# Dressing a nanobody for a helical patch of arginines, alanines and tyrosines

Some protein surfaces offer a binder one obvious pocket. This one offers a mixture: helices that place greasy side chains, small alanines and serines, tyrosine rings, and charges of both signs close together. A binder has to cover the nonpolar parts snugly, yet still find partners for the polar and charged groups around them.

The target is a DUF1330 domain-containing protein from Actinomycetes, and the binder is a nanobody. Every structure here, and every verdict on binding, is computed from models; nothing has been measured.

Target sequence: MLPFRPAGVHTADYSNSVPNWHPCPVAAWVISEVEVLDDERAARYRELAQDSIARYGGRYLARSAVPAALEGRWPDERRLVIVEFPSMQRAREWYASPEYSAALAVRQEALARRLLLVESLE

Starting nanobody: EVQLVESGGGLVQTGGSLRLSCTASGSISSLLSMGWYRQVPGTQYELVAGISIYGNIAYEDSVKGRFTISRDNAKNTLYLQMNSLKPEDTGMYYCAGKLRSSGTLSWGQGTQVTVSS

Co-folded model of the target and the binder:
């Protein structure tokens, strides 16, 4: 039986050289279920958090979204935030970062939340 | 539990220097990052300088080049060397650490820094 060959590589321009192949790490998602307790403090938190996320390569997939509960219950006052990072390592670096810690300094009494980190599929 | 105790604040002339110290005790392995924050009257806390367990360091723009954060792991002590101090650096300075277990900040009691013209 012939060995199975993996598929999928990036191609370089039309030249005699072959680029270095670097497998991309799988993305990571940070998922936040948030309730805003103080609008002004939440606005400052969001500004600082957004800046920290961008610095570590994150992008928002959902921001303060209101989920439609097709089955089960979703608490009326909660919103959903989803941020994608390039890898689990970058998400962990962001979460531990001084830049994000600055946002946490103003978060007290601004919002209540559950925060989850999950690795995406390839 | 982690406890953070600051020292080194005081009154200093413009252009002078101070070194703040923050000694951590208790469950110090639970800290993901440590940093210095300052509170100016009528404002929220602002990060002055911080360092993570991954070695990432951040400074507020207004202190870059003047302040240096460092950590002595043998003494469980975080330092802030503050040089070329200006009157606008006046404030209460707090050490805070981010707890791995809860993701919240644990705060010290603060130390006052006053810079006279």
């Amino acid at each position: 039986m012939l060995p199975f060959r993996p598929a999928g590589v990036h191609t370089a321009d039309y030249s005699n050289s072959v680029p270095n192949w670097h497998p991309c790490p799988v993305a990571a998602w940070v998922i936040s279920e948030v309730e805003v307790l103080d609008d002004e403090r939440a606005a400052r938190y969001r500004e600082l958090a957004q800046d920290s996320i961008a610095r570590y390569g994150g992008r928002y997939l959902a921001r303060s979204a209101v989920p439609a509960a097709l089955e089960g219950r979703w608490p009326d006052e909660r919103r959903l935030v989803i941020v994608e990072f390039p890898s689990m390592q970058r998400a962990r670096e962001w979460y531990a970062s001084p830049e994000y810690s600055a946002a946490l300094a103003v978060r007290q009494e601004a919002l209540a939340r559950r925060l989850l980190l999950v690795e995406s599929l390839e | 539990e982690v406890q953070l105790v600051e020292s080194g604040g005081g009154l200093v002339q413009t252009g002078g220097s101070l070194r703040l110290s923050c000694t951590a005790s208790g469950s110090i392995s639970s800290l993901l990052s440590m940093g210095w924050y300052r509170q100016v009257p009528g404002t929220q806390y602002e990060l002055v300088a911080g360092i993570s367990i991954y070695g990432n360091i951040a400074y507020e723009d207004s202190v870059k080049g003047r302040f240096t954060i460092s950590r002595d792991n043998a003494k469980n002590t975080l330092y802030l060397q503050m040089n070329s101090l200006k009157p606008e650096d006046t404030g209460m300075y707090y050490c805070a650490g981010k707890l791995r277990s809860s993701g919240t900040l644990s705060w010290g009691q603060g130390t006052q820094v006053t810079v006279s013209s």

Residues are numbered sequentially along each chain. In the starting model, the binder's L32, S52 and Y54 cover the target's A96, with L32 also against Y95 and Y54 against R92 and E93. The binder's A58 and L47 sit on P98. Its L105 and W107 cover A105, while Y37 and S33 hydrogen-bond to S101. K98, in CDR3, reaches Y95 and L104. Each round below tests one change, or a few together, on the best design so far.

## 1. N56S

What happens when N56, in CDR2, becomes serine? The variant scores level with the starting design, which stays the best design so far. The original asparagine rests against the target's Y56, and the serine hydrogen-bonds to that same tyrosine. Both are small polar side chains, so one plausible reading is that either can satisfy this neighbor.

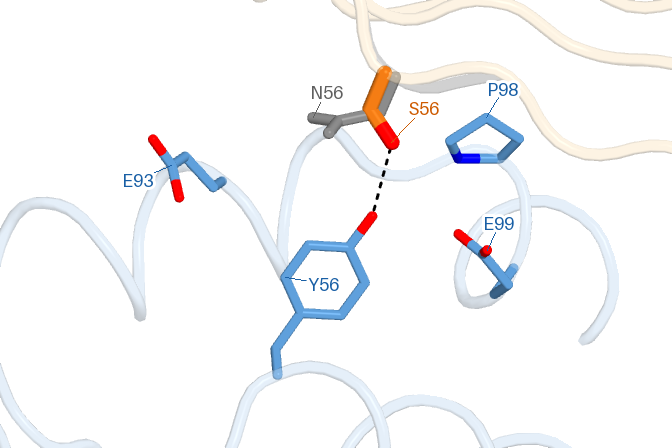
N56S in close-up, with the old side chain in gray, the new one in orange and the target's Y56, E93, P98 and E99 in blue. These views use one predicted model apiece and draw its polar contacts as dashes; the text goes by what most predictions agree on, which may be fewer bonds.

## 2. S52I/Y54W/K98T

What if two CDR2 residues and one in CDR3 change together: S52I, Y54W and K98T? This variant underperforms the best design so far in silico, and the starting design is kept. The nanobody settles in a different pose. I52 now meets the target's Y95 instead of A96; W54 trades R92, E93 and A96 for L104 and a hydrogen bond to Y95; and T98 hydrogen-bonds to the backbone of P98 and touches S101. With the whole binder moved, the result can't be assigned to any one change.

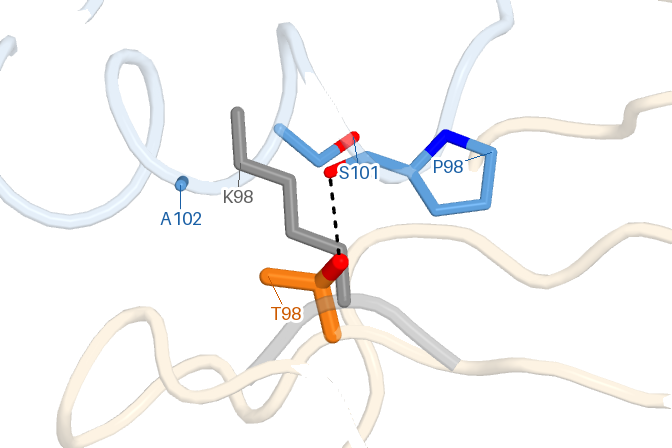
K98T in close-up, with the old binder laid onto the new pose and the target's P98, S101 and A102 shown.

## 3. Y54W

And Y54W by itself, on the starting design? It scores far below the best design so far, which remains unchanged. Y54 touches the target's R92, E93 and A96. W54 keeps the two charged neighbors and adds Q89, but loses A96. Tryptophan is larger than tyrosine and lacks its hydroxyl, so a poorer fit beside the small alanine is a possible cause. The contacts alone don't account for so large a drop.

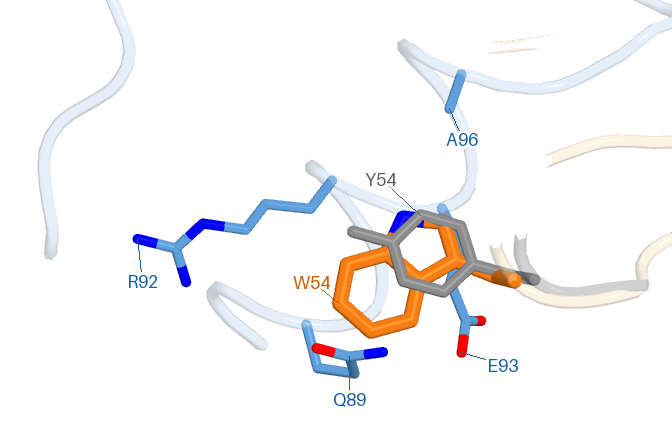
Y54W in close-up, with the target's Q89, R92, E93 and A96.

## 4. G50F

Can G50, at the base of CDR2, become phenylalanine? G50F is far less likely to bind, by the model, so the starting design carries on. The glycine makes only marginal contact with the target's P98, and with phenylalanine in its place the model no longer settles on a trustworthy arrangement. Glycine has no side chain, so the likeliest explanation is that a large ring has no room here.

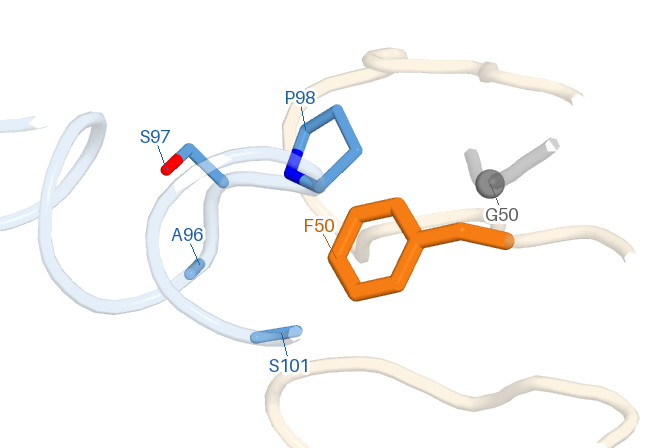
G50F in close-up, with the target's A96, S97, P98 and S101.

## 5. G50M

What about methionine at the same position, G50M? The predicted effect is strongly negative, and the starting design is still the one to build on. Again the model gives no reliable placement for the new side chain near P98. Methionine is flexible and has no ring, so the shared feature of the two G50 variants is bulk, which seems the simpler explanation than aromaticity.

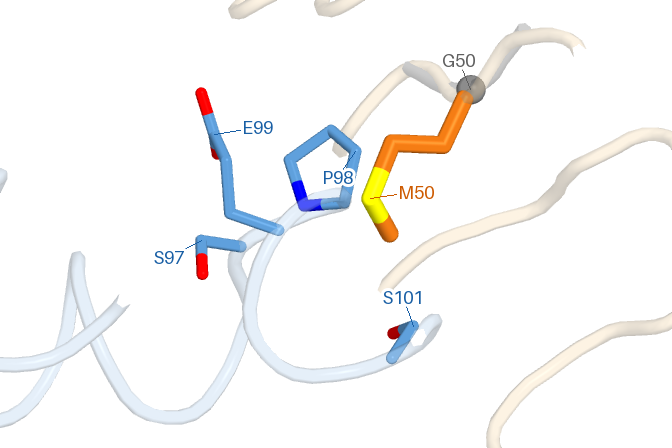
G50M in close-up, with the variant laid onto the earlier design's pose and the target's S97, P98, E99 and S101 shown.

## 6. L31F/N56S/T104E

What if changes in all three CDRs are combined: L31F in CDR1, N56S in CDR2 and T104E in CDR3? The trio outperforms the starting design in silico and becomes the best design so far, so F31, S56 and E104 are carried forward. Residue 31 has no steady target contact before or after. S56 again hydrogen-bonds to the target's Y56. T104 only grazes R107, whereas E104 forms a salt bridge with it. Elsewhere, Y37 gains A102, while S52 loses A96 and Y54 loses R92. Opposite charges make E104 a plausible contributor, particularly as N56S alone was neutral, but no variant isolates it.

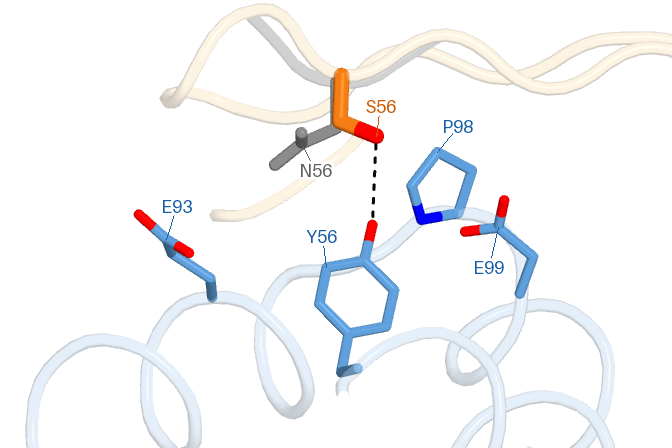
N56S in close-up, as part of the triple change, with the target's Y56, E93, P98 and E99.

## 7. G50H/Y54K/S56T

How does the new best design take three changes within CDR2: G50H, Y54K and S56T? It scores far lower with them, and the best design so far is retained. Beforehand, G50 lies at the edge of P98, Y54 covers the target's E93 and A96, and S56 hydrogen-bonds to Y56. Afterwards, none of the three has a dependable modeled position. Histidine adds bulk where phenylalanine and methionine also did badly, and that may be part of the trouble, but the three effects can't be separated.

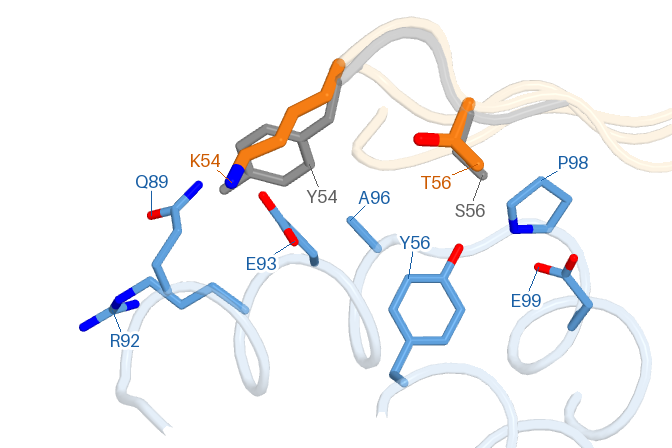
Y54K and S56T in close-up, with the variant laid onto the earlier design's pose and the target's Y56, Q89, R92, E93, A96, P98 and E99 shown.

## 8. L32Y/G50S/G103I

Can one residue from each CDR change at once: L32Y, G50S and G103I? The combination falls far below the best design so far, which is kept. L32 is a nonpolar side chain lying against the target's Y95 and A96; G50 skirts P98; G103 brushes Y95, L104 and R107. The model offers no trustworthy pose for their replacements. All three are larger than what they replace, so crowding is a reasonable suspicion, though which position matters most is unknown.

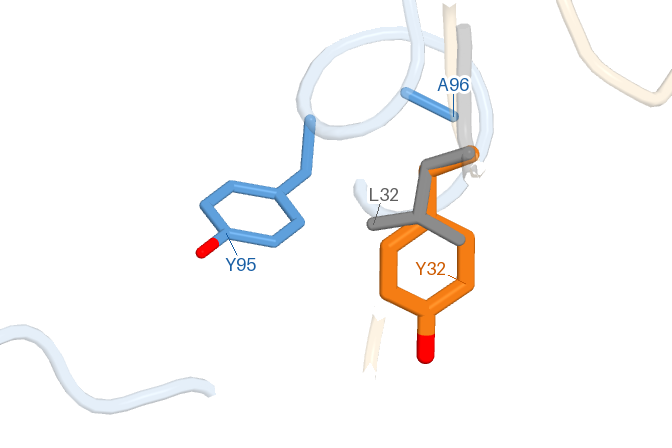
L32Y in close-up, with the variant laid onto the earlier design's pose and the target's Y95 and A96 shown.

## 9. S30N/K98L/E104R

What do S30N in CDR1 and K98L and E104R in CDR3 do together? By the model they make no real difference, and the best design so far stands. Residue 30 has no steady contact either way. L98 keeps its hold on the target's L104 but gives up Y95, including the hydrogen bond to its backbone. R104 loses the salt bridge with R107, a residue of like charge, and only skims Q108. A lost salt bridge with no overall penalty suggests that something else compensates, but the contacts don't show what.

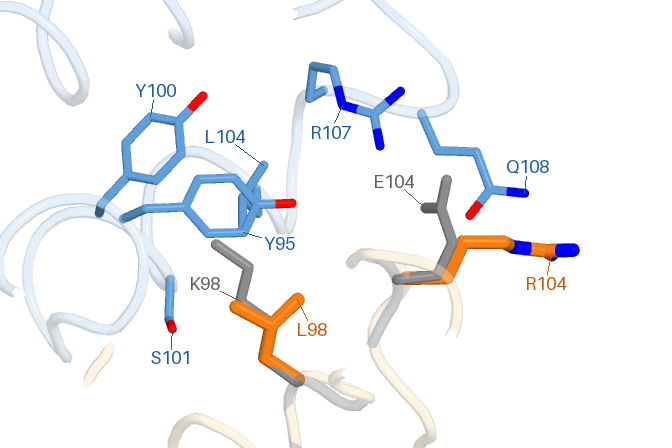
K98L and E104R in close-up, with the target's Y95, Y100, S101, L104, R107 and Q108.

## 10. K98V

What if K98 alone, in CDR3, becomes valine? K98V scores above the best design so far and takes its place, so V98 joins F31, S56 and E104. The lysine hydrogen-bonds to the backbone of the target's Y95 and lies along Y95 and L104. The valine gives up Y95, keeps L104 and gains S101. Around it, Y37 picks up a further hydrogen bond to S101, while S33 loses its own, Y37 leaves A102 and Q44 leaves V106. A small nonpolar side chain probably suits the neighborhood of L104 better than a long charged one.

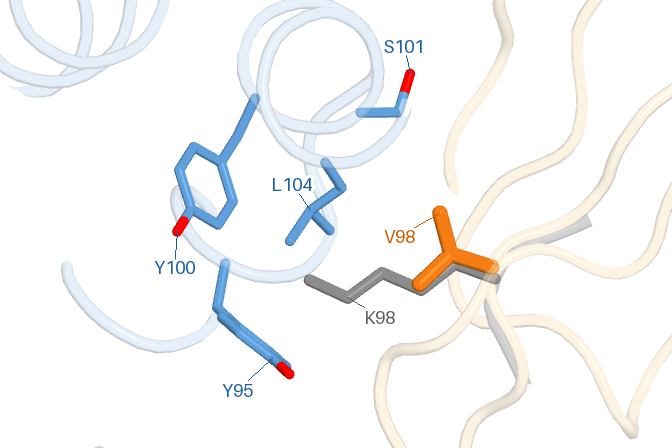
K98V in close-up, with the target's Y95, Y100, S101 and L104.

## 11. S30L

Does S30L, in CDR1, alter the prediction? It comes out even with the best design so far, which is not replaced. Neither the serine nor the leucine has a steady contact with the target. A side chain that doesn't reach the interface would be expected to have little direct influence, whether polar or greasy.

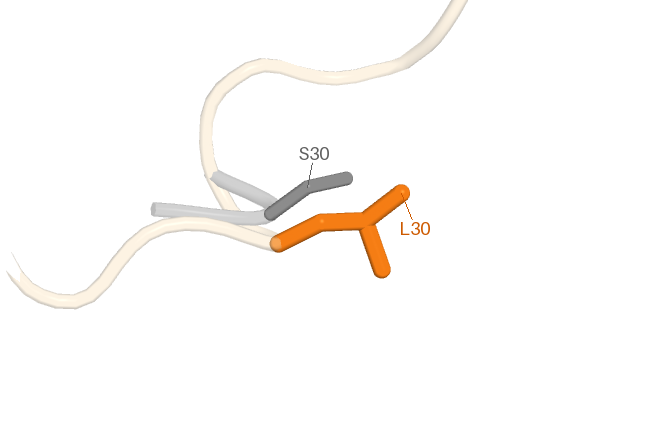
S30L in close-up, with no target residue near enough to be drawn.

## 12. S33H

What does histidine do in place of S33, in CDR1? S33H is much less likely to bind, by the model, and the best design so far holds its place. The serine lies only lightly against the target's A96, S97 and S101. The histidine makes more contacts, touching P98 and S101 and hydrogen-bonding to S101, but V98 loses S101 in the process. The larger side chain may be disturbing its neighbors; still, the contacts don't fully explain so steep a fall.

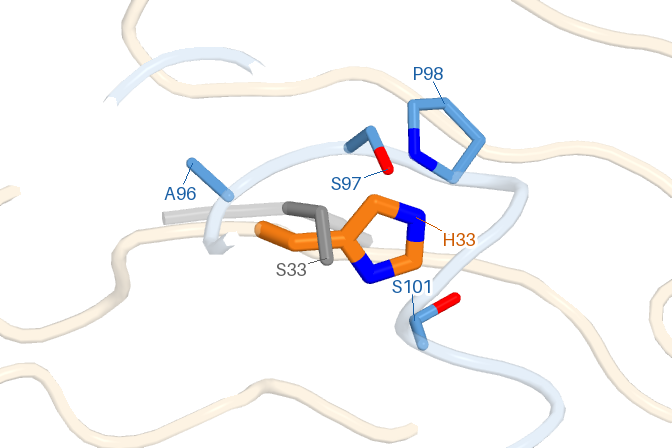
S33H in close-up, with the target's A96, S97, P98 and S101.

## 13. S52Y/A58V/L105Y

Can S52Y and A58V in CDR2 be combined with L105Y in CDR3? The predicted effect is sharply negative, and the best design so far is unchanged. S52 sits lightly by the target's A96, S97 and P98; A58 covers P98 and E99; L105 nestles against L104 and A105. None of the replacements has a reliable modeled position. Each adds size, and L105Y also brings a polar hydroxyl to a nonpolar spot, but their contributions remain tangled.

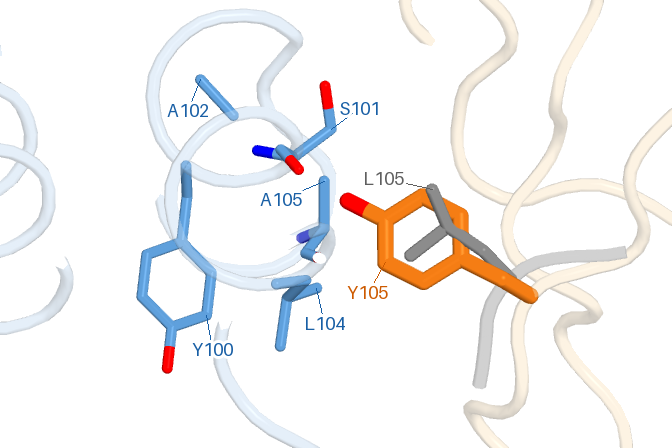
L105Y in close-up, with the variant laid onto the earlier design's pose and the target's Y100, S101, A102, L104 and A105 shown.

## 14. I53V

How much does I53V, in CDR2, matter? It scores on a par with the best design so far, which stays in place. The isoleucine has no steady target contact, and the valine just reaches A96. These are similar nonpolar side chains at the margin of the interface, so a neutral result is unsurprising.

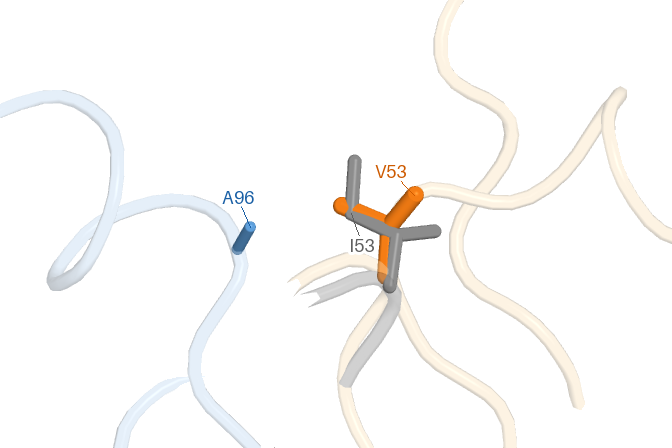
I53V in close-up, with the target's A96.

## 15. Y54R/E104D/L105F

What follows from Y54R in CDR2 together with E104D and L105F in CDR3? The variant scores far below the best design so far, which is kept. Its pose shifts. Y54 covers the target's E93 and A96, but R54 only grazes Q89 and E93. D104 loses the salt bridge with R107, perhaps because aspartate is shorter than glutamate. F105 keeps L104 and A105 and adds S101, while L47 loses P98. No single change can be held responsible.

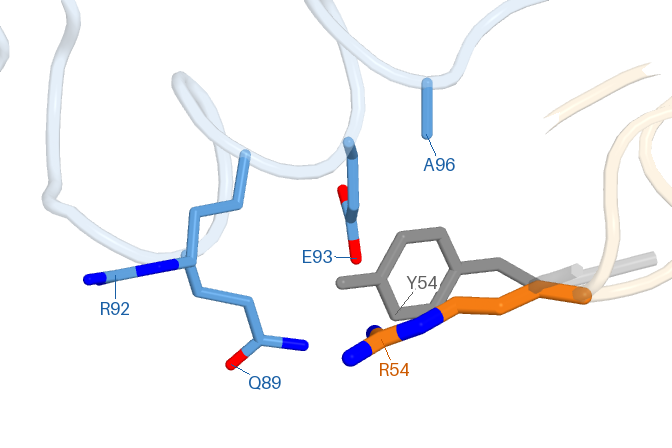
Y54R in close-up, with the target's Q89, R92, E93 and A96.

## 16. A58G

Finally, what if A58, in CDR2, is trimmed to glycine? A58G underperforms in silico, so the best design so far is not displaced. The alanine rests on the target's P98 and E99, and the glycine leaves only faint contact with both. Losing the nonpolar methyl group is the likely reason.

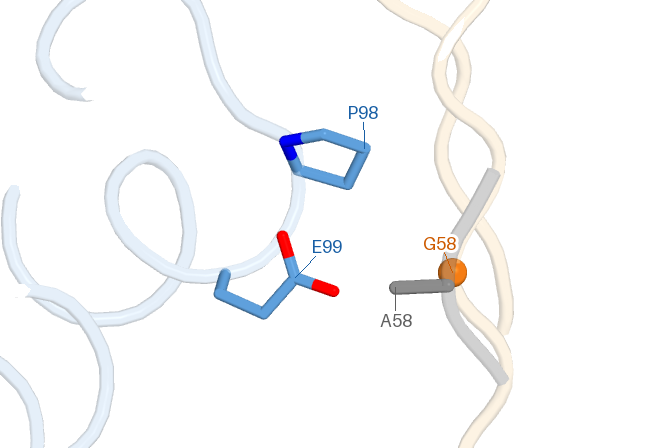
A58G in close-up, with the target's P98 and E99.

## The design that comes out on top

The overall best is the K98V design from round 10, which differs from the start by L31F, N56S, K98V and T104E. It scores above the starting design, and its modeled interface is confident. Whether it really binds is unknown.

Final nanobody: EVQLVESGGGLVQTGGSLRLSCTASGSISSFLSMGWYRQVPGTQYELVAGISIYGSIAYEDSVKGRFTISRDNAKNTLYLQMNSLKPEDTGMYYCAGVLRSSGELSWGQGTQVTVSS

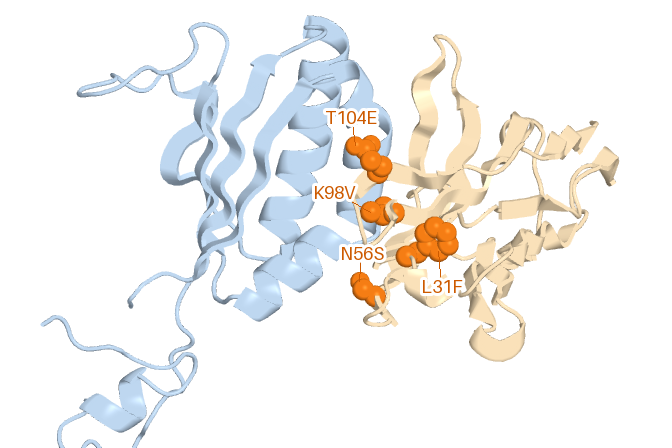
The whole final complex, with the target in pale blue, the binder in pale orange and the side chains that differ from the start as orange spheres.

## What this target wants from a binder

The predictions favor a close-fitting, mostly nonpolar center with polar contacts around it. In the final model, the binder's L32 covers the target's Y95 and A96, L47 covers P98 and A102, and L105 and W107 cover A105. Changes at 32 and 105 were tried only in losing combinations, so keeping leucine there is sensible rather than proven.

Position 98 favors a small nonpolar side chain beside L104: valine beat lysine on its own, while leucine was neutral in company. Position 58 favors alanine over glycine; valine failed only as part of a group. At position 54, tyrosine is the safest choice beside E93 and A96. Tryptophan did badly alone, and lysine and arginine did badly in combinations.

Position 50 should stay glycine. Phenylalanine and methionine each failed alone, and histidine and serine appeared only in failing groups. Serine is also the better choice over histidine at 33, even though histidine makes more contacts.

At the polar edge, a small hydroxyl or amide side chain at 56 suits the target's Y56. Glutamate at 104 can pair with R107, but its value is unsettled, since arginine there was neutral alongside other changes. Positions 30 and 53 look tolerant and offer little leverage. Above all, the predictions warn against adding bulk where the fit is already close, and against judging a change by its number of contacts alone.